# Editing an antibody Fv against citrate lyase acyl carrier protein

The target was citrate lyase acyl carrier protein from Bacillota: MKLIRNGTCGSLQSNDCLVKVSKNSSNENKIIIESIVKEEFGEEIQEVIVNKLNELDIESCIVEIEDKGALNFTISARVETAIRRAI

The starting Fv, numbered sequentially along each chain: VH: QVQLQQSGAELVKPGASVKLSCTPSGFTIDDASMQWVKQRPEQGLEWIGRISLHFDELKYDPKFQGKATITADTSSNTAYLQLSSLTSEDTAVYYCASITLFEAEGRAMDYWGQGTTVTVSS VL: DIEMTQSPSSLGVSVGEKVTMSCKSSQNLVSSRSGKNYLAWYQQKPGQSPKLLIYWASTRASGVPDRFTGTGSGTDFTLTISSVKAEDLAVYYCQQTLSYPLTFGAGTKLELK

This is the structural model for those sequences.
Amino acid sequence: MKLIRNGTCGSLQSNDCLVKVSKNSSNENKIIIESIVKEEFGEEIQEVIVNKLNELDIESCIVEIEDKGALNFTISARVETAIRRAI
Amino acid sequence: QVQLQQSGAELVKPGASVKLSCTPSGFTIDDASMQWVKQRPEQGLEWIGRISLHFDELKYDPKFQGKATITADTSSNTAYLQLSSLTSEDTAVYYCASITLFEAEGRAMDYWGQGTTVTVSS
Amino acid sequence: DIEMTQSPSSLGVSVGEKVTMSCKSSQNLVSSRSGKNYLAWYQQKPGQSPKLLIYWASTRASGVPDRFTGTGSGTDFTLTISSVKAEDLAVYYCQQTLSYPLTFGAGTKLELK
């Protein structure tokens, strides 16, 4: 699937995350993570996002996440919804 | 095709330093965590450390603190391992390896260079 | 540091036989965040670099034949080769990938008779 517009999902409230997705000019995904737990869990958050992009067959997008302590299933859900709003 | 191309064999004297290089093709070092692994003759694998430009992180096994210095240069797409104050214990094959940030593989090292032999002899 | 213990240190088998080898960690390798086991297996053939076989304890890497199966959870892990082929002559290493420093087992050398 390919993005045709920007998509956004989530919030900056405690235990949530704000996800924004947009088109990437290159043929690859780009993931930008800001998180209150980035030092400890940044790599696992990266894996959650990558798994969702692969599940949705997204090969070229920019994902920006600002995480305020969201659980993995919340991050996964916000990414999926943001992507679905962008296709 | 992904490849990690490492620099050539080194024969060095005790007390010297050496700098090894690892240049991937097929991806940029921004897209991976670049790792270094030591293997002495007839022995197993020892993780030295890693550099991740994506996470702005540099980590070492405490055993290699002060021995190893890992750097990377985005303009040349190359990671480096510098070994200082060489002794016979540093005689080994040194591998670079990558942990792919865009494949969810649980920090597994999915690509490996061919290895660089460092021989420390008087 | 998490210690990784592999056994046996070596074993000899004939082509077509089933082989199993053990890897044990000094600490639980289950991530508290994901619930996955952060354990990898590598194959190193003579004169070659290591090659990734298995990650997350049981997921085969791309291009790895079905005869290679990883099992286990927590602290006890097993690599099984269901029907050994001549090209399987190698040393097999496990590695914990849960916490830094990442650590390898000492390896199990597979020898063909």

All structures and binding outcomes here came from a structure prediction model and were not measured.

## VH CDR3 and VL CDR1

In round 1, introducing VH Arg50Pro, Ala104Val and Gly106Ala into the parent sequence greatly weakened predicted binding. Arg50 had formed a salt bridge with target Glu43, while Ala104 and the Gly106 backbone had met target Glu47. The variant could not be placed reliably, but proline cannot supply that salt bridge, and the larger side chains may have crowded the loop.

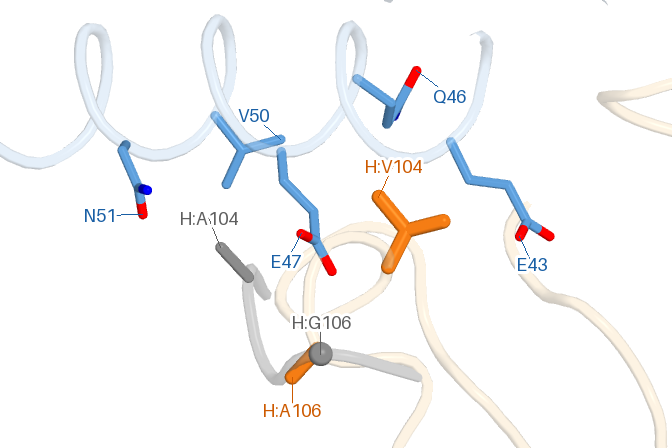
VH Ala104Val and Gly106Ala overlaid on the parent pose near target Glu47 and Val50, with old side chains gray, new ones orange and target residues blue. Dashes in these pictures mark polar contacts in a single prediction; some don't hold up in repeat predictions, and the text doesn't count them.

The round 2 variant, VH Leu101Gly with VL Ser31Gly and Arg33Thr, showed sharply reduced predicted binding, and its pose was uncertain. The Leu101 backbone had hydrogen bonded to target Gln46, and Ser31 to target Glu44. Arg33 had lain along target Phe41, Glu44, Ile45 and Asn72, hydrogen bonding to Asn72 and the Ala70 backbone. Threonine was probably too short to span that patch.

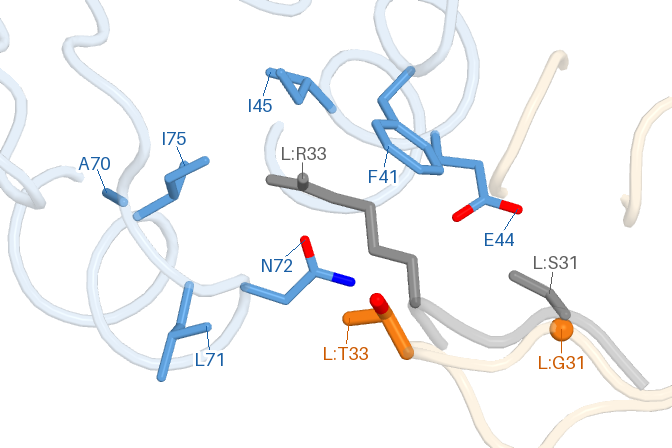
VL Arg33Thr and Ser31Gly overlaid on the parent pose near target Phe41, Glu44 and Asn72.

In round 3, VH Gly106Gln and VL Arg33Lys shifted predicted binding far in the unfavorable direction, leaving no dependable pose. Lysine keeps the charge but lacks arginine's flat, multi-donor guanidinium group. Glutamine could equally have disturbed the backbone hydrogen bond from VH 106 to target Glu47.

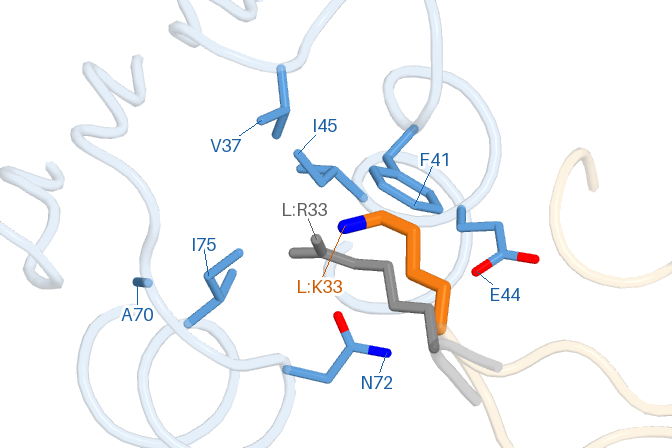
VL Arg33Lys overlaid on the parent pose near target Phe41, Ala70 and Asn72.

Given VH Arg107Lys with VL Tyr38His and Trp56Met in round 4, predicted binding dropped steeply. Arg107 had paired with target Glu43, Tyr38 had hydrogen bonded to target Glu44 and Glu47, and Trp56 had only grazed the surface. Shorter replacements may have missed these helical glutamates, though no trustworthy pose emerged to check. The starting design remained the parent sequence.

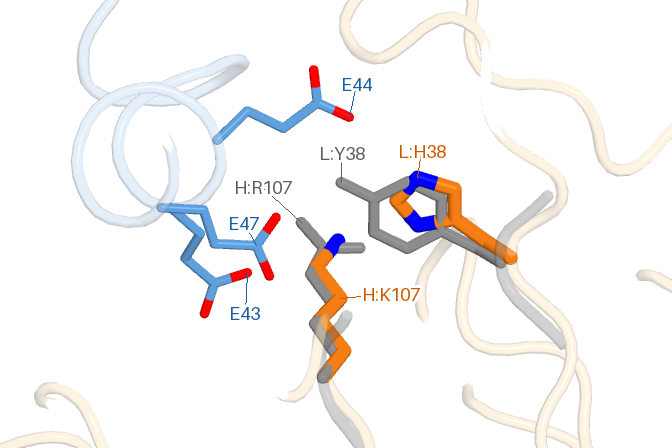
VH Arg107Lys and VL Tyr38His overlaid on the parent pose near target Glu43, Glu44 and Glu47.

## The VH loops between the target's strand and helix

In round 5, VH His54Phe, Phe102Leu and Asp110Ser gave a tighter predicted grip. Position 54 traded a hydrogen bond to target Gln46 for nonpolar contact with Ile31 and Ile33 on a target strand. Leu102 still met target Asn29 but left Ile31, and position 110 had no lasting contact either way. VH Ala104 also reached target Val50, and the VH Arg107 backbone bonded to target Glu47. Covering the isoleucines plausibly helped, though no edit was isolated. All three were carried forward.

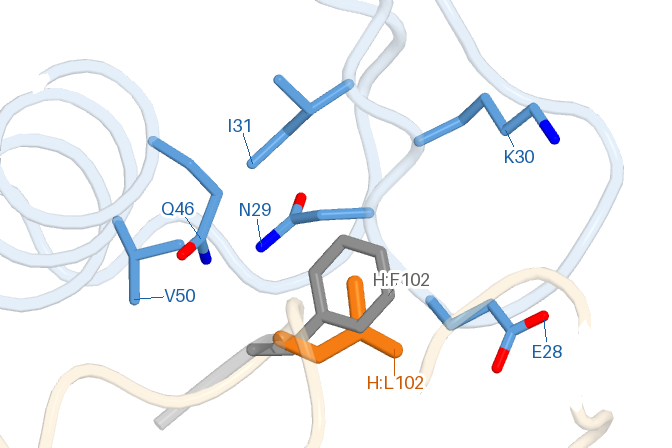
VH Phe102Leu near target Glu28, Asn29 and Ile31.

When round 6 introduced VH Leu101Tyr, VH Ala104Leu and VL Tyr38Lys, predicted binding was essentially unchanged. Tyr101 kept the contacts with target Gln46, Leu104 shifted from target Glu47 toward Asn51, and Lys38 formed salt bridges with target Glu44 and Glu47. However, VH Arg107 lost its backbone bond to Glu47 and VL Tyr100 its bond to target Glu43. Gains and losses may have cancelled, and the edits were not kept.

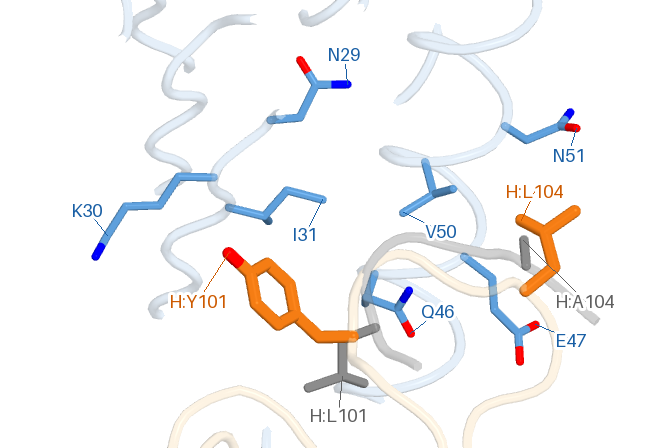
VH Leu101Tyr and Ala104Leu near target Gln46, Val50 and Asn51.

The VH Ser33Asn variant of round 7 showed improved predicted binding. Serine had made no persistent contact, whereas asparagine hydrogen bonded to target Glu43. Its longer side chain probably brought an amide donor within reach of the carboxylate. This lone edit joined the parent sequence.

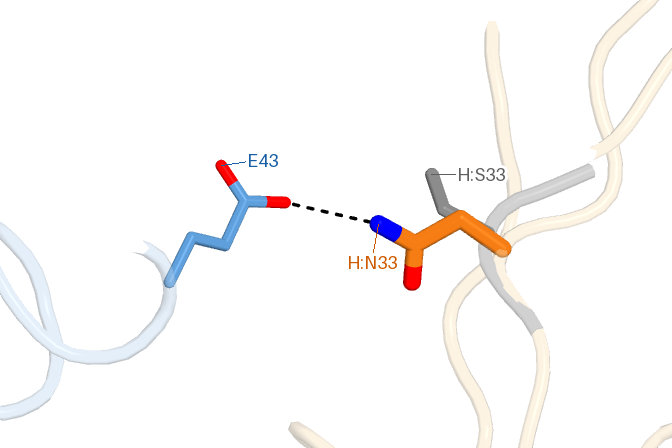
VH Ser33Asn beside target Glu43.

In round 8, VH Glu105Arg left predicted binding about where it was. A positive charge might seem suited to this acidic surface, but both side chains only brushed target Glu47. Elsewhere, VL Ser34 gained a backbone bond to target Glu44, while VL Tyr100 lost hold of target Glu43 and VH Glu57 approached that like charge. The edit was set aside.

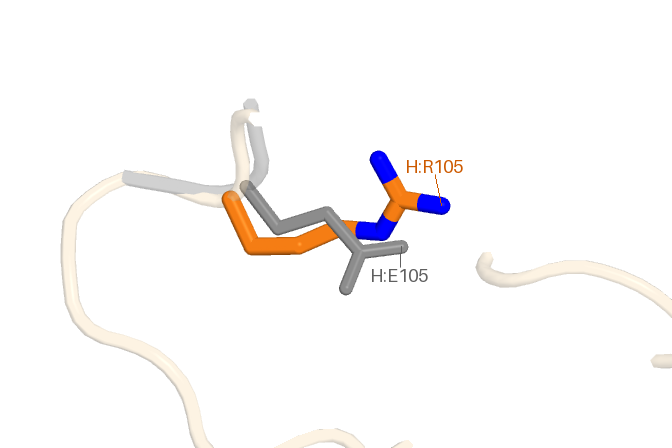
VH Glu105Arg, with no target residue close enough to draw.

With VH Glu57Asp and VL Leu102Phe in round 9, predicted binding rose. Glu57 had skimmed target Glu39, whereas Asp57 made no sustained contact, and neither did either residue at VL 102. VL Tyr38 gained packing against target Glu47. Withdrawing a carboxylate from an acidic surface may have helped, but the contacts did not settle the cause. Both edits were kept.

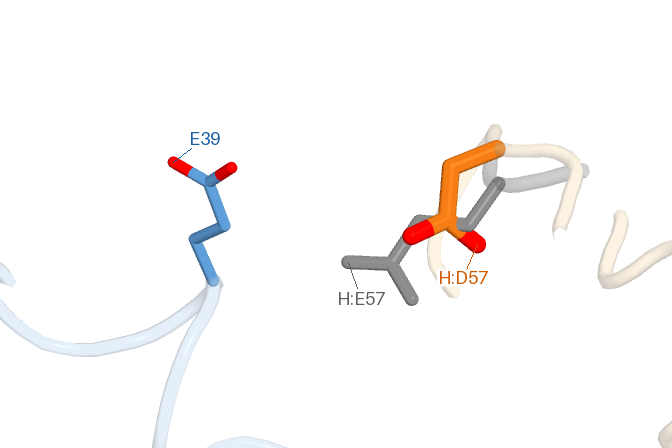
VH Glu57Asp near target Glu39.

## VH CDR2 and the glutamate-binding side chains

In round 10, VH Phe54Tyr, VH Phe55Leu and VL Tyr38Ile made the predicted grip much looser and the pose unreliable. Phe54 had covered the target isoleucines, and Phe55 had rested against target Lys38, Gly42 and Glu43. A helical glycine leaves room for a flat ring, which leucine may have filled poorly. Isoleucine also could not replace Tyr38's hydrogen bond to target Glu47.

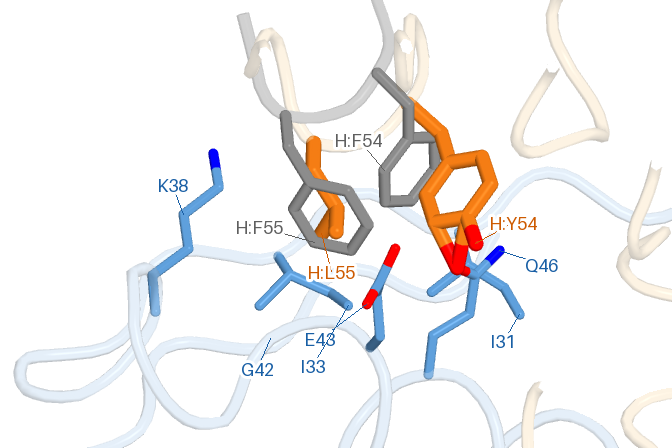
VH Phe55Leu and Phe54Tyr near target Ile31, Ile33 and Gly42.

When VH Arg50Lys, Phe54Arg and Phe55Trp were introduced in round 11, predicted binding was greatly weakened. Lys50 kept the salt bridge to target Glu43, and Trp55 extended to target Ile33 and hydrogen bonded to Gln46. But Arg54 left the isoleucines, a poor match for a charged group. Hydrogen bonds from VH Asn33 to Glu43 and the VH Glu103 backbone to Gln46 vanished, and VH Asp57 came close to Glu43. These changes apparently outweighed tryptophan's wider reach.

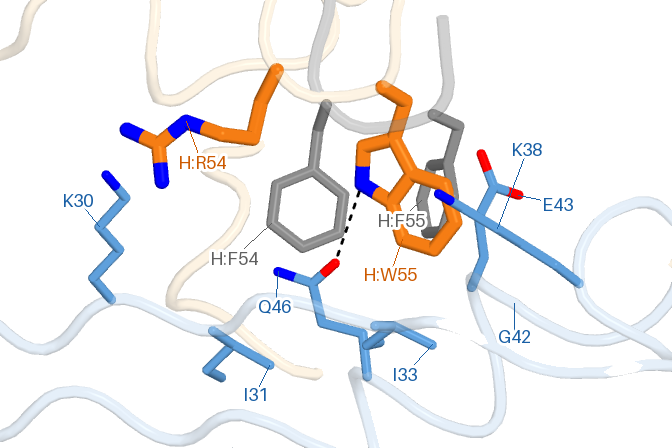
VH Phe55Trp and Phe54Arg near target Ile31, Ile33 and Gln46.

The round 12 variant, VH Phe55Tyr and Arg107Ser with VL Tyr38Phe, showed much reduced predicted binding. Tyr55 kept its packing and added hydrogen bonds to the backbone of target Gly42 and Glu43. Ser107 retained the backbone bond to target Glu47 but lost arginine's salt bridges to target Glu43 and Glu44, and Phe38, lacking a hydroxyl, let go of Glu47. Stripping partners from these glutamates was the likeliest cost.

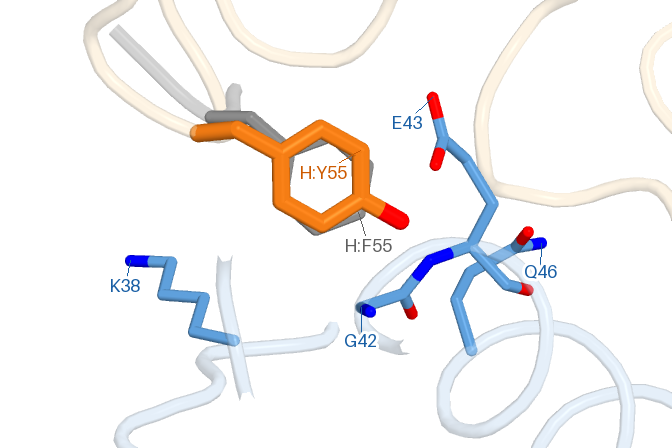
VH Phe55Tyr near target Lys38, Gly42 and Glu43.

In round 13, VH Arg50Ile, VH Phe55Ile and VL Tyr38Ser shifted predicted binding strongly for the worse. With no credible pose, the cause was uncertain, but the edits removed a charge partner for target Glu43, the ring over target Gly42 and the long reach to target Glu47. The round 9 design remained the parent sequence.

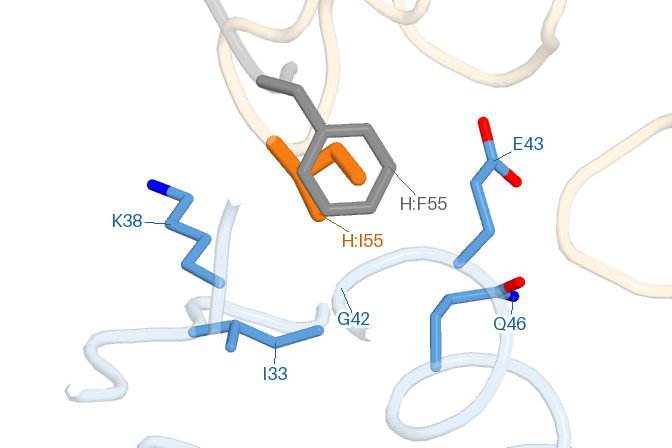
VH Phe55Ile near target Lys38, Gly42 and Glu43.

## VH CDR3 and neighboring loops

Given VH Glu105Arg in round 14, now on the newer parent sequence, predicted binding stayed level. Again, either side chain made only fleeting contact with target Glu47, probably too little for its charge to matter. The edit was not adopted.

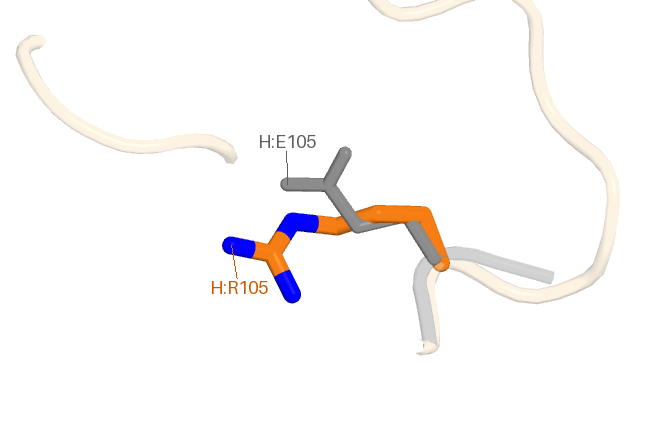
VH Glu105Arg, with no target residue within drawing range.

In round 15, VH Ile99Thr, Thr100Asn and Glu105Arg tightened the predicted grip. Positions 99 and 100 had no stable target contact before or after, and Arg105 stayed marginal, so the contacts did not explain the gain. Since Glu105Arg alone had been neutral, the other edits probably contributed, perhaps by shaping the loop. All three entered the parent sequence.

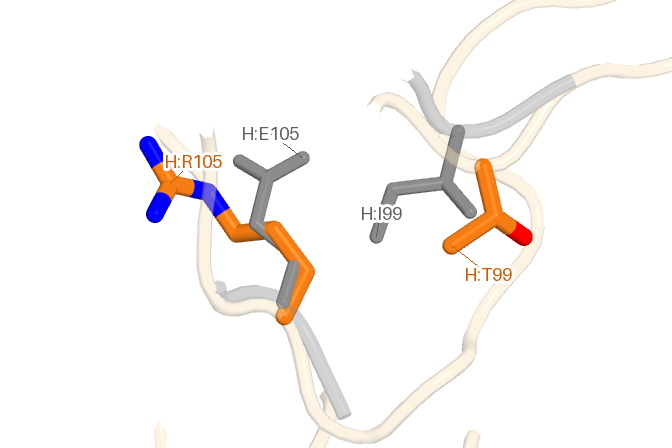
VH Glu105Arg and Ile99Thr, with no target residue near enough to show.

When VH Leu101Trp was introduced in round 16, predicted binding weakened sharply. Tryptophan kept the contacts with target Gln46 and also touched Glu43. Yet the VH Glu103 backbone lost its bond to Gln46, VL Ser34 its bond to target Glu44, and VL Trp56 its contact with target Glu47. Tyrosine had been tolerated here among other edits, so the bulkier indole may have been enough to unseat neighboring residues.

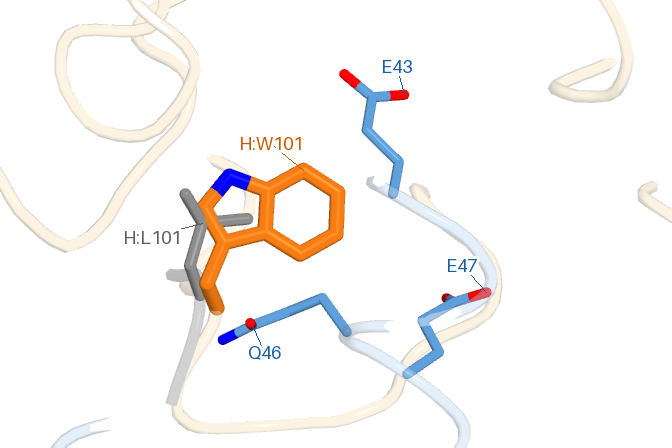
VH Leu101Trp near target Glu43, Gln46 and Glu47.

The round 17 variant, VH Arg50Asn and Ala104Glu with VL Ser32Phe, showed far lower predicted binding. Phe32 newly met target Phe41, but Asn50 lost the salt bridge to target Glu43. Glu104 left target Glu47 and Val50 for Asn51, and VH Phe54 slipped off target Ile33. Removing a positive charge and adding a negative one probably suited the acidic helix poorly.

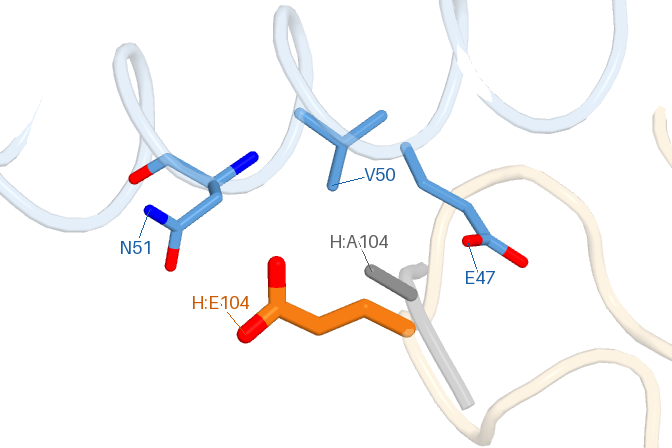
VH Ala104Glu near target Glu47, Val50 and Asn51.

In round 18, VH Asn33Tyr, VH Arg50Leu and VL Arg33Ala moved predicted binding far downward, and no convincing pose was found. The VH edits replaced side chains that had bonded to target Glu43, and alanine could hardly cover the patch from target Phe41 to Asn72. Any of these might have been responsible, and none was kept.

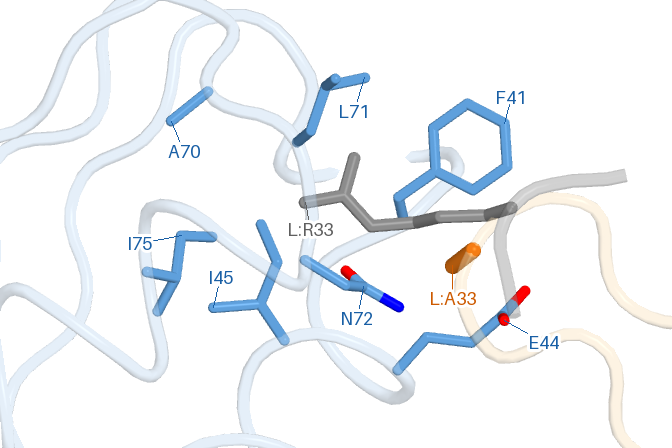
VL Arg33Ala overlaid on the parent pose near target Phe41, Ile45 and Asn72.

## The overall interface

The best design came from round 15, with a confidently modelled interface and far better predicted binding than the start. It carried VH Ser33Asn, His54Phe, Glu57Asp, Ile99Thr, Thr100Asn, Phe102Leu, Glu105Arg and Asp110Ser, plus VL Leu102Phe.

Its sequence was: VH: QVQLQQSGAELVKPGASVKLSCTPSGFTIDDANMQWVKQRPEQGLEWIGRISLFFDDLKYDPKFQGKATITADTSSNTAYLQLSSLTSEDTAVYYCASTNLLEARGRAMSYWGQGTTVTVSS VL: DIEMTQSPSSLGVSVGEKVTMSCKSSQNLVSSRSGKNYLAWYQQKPGQSPKLLIYWASTRASGVPDRFTGTGSGTDFTLTISSVKAEDLAVYYCQQTLSYPFTFGAGTKLELK

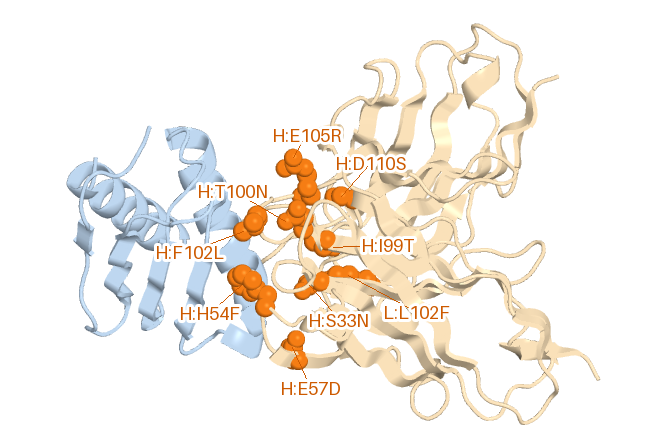
The final complex, with the target pale blue, the binder pale orange and side chains that differ from the start as orange spheres.

Above all, the predictions favored positive charges and hydrogen bond donors facing the target's helical glutamates. Target Glu43 was held by VH Asn33, Arg50 and Arg107 and VL Tyr100, and target Glu44 by VL Ser31, Ser34 and Tyr38. Target Glu47 and Gln46 took hydrogen bonds from the VH CDR3 backbone, with VL Tyr38 also bonding to Glu47.

On either side, the predictions favored phenylalanine at VH 54 against target Ile31 and Ile33, phenylalanine at VH 55 over target Gly42, and arginine at VL 33 across target Phe41, Ile45 and Asn72. They disfavored tryptophan at VH 101, as well as combinations that replaced VH Arg50, Gly106 or Arg107 or VL Arg33, put a charge at VH 54 or an acid at VH 104, or left VL 38 unable to reach the glutamates with a donor. Those combinations did not isolate individual residues, but they suggested preserving the polar network around the helix before adding contacts at its edges.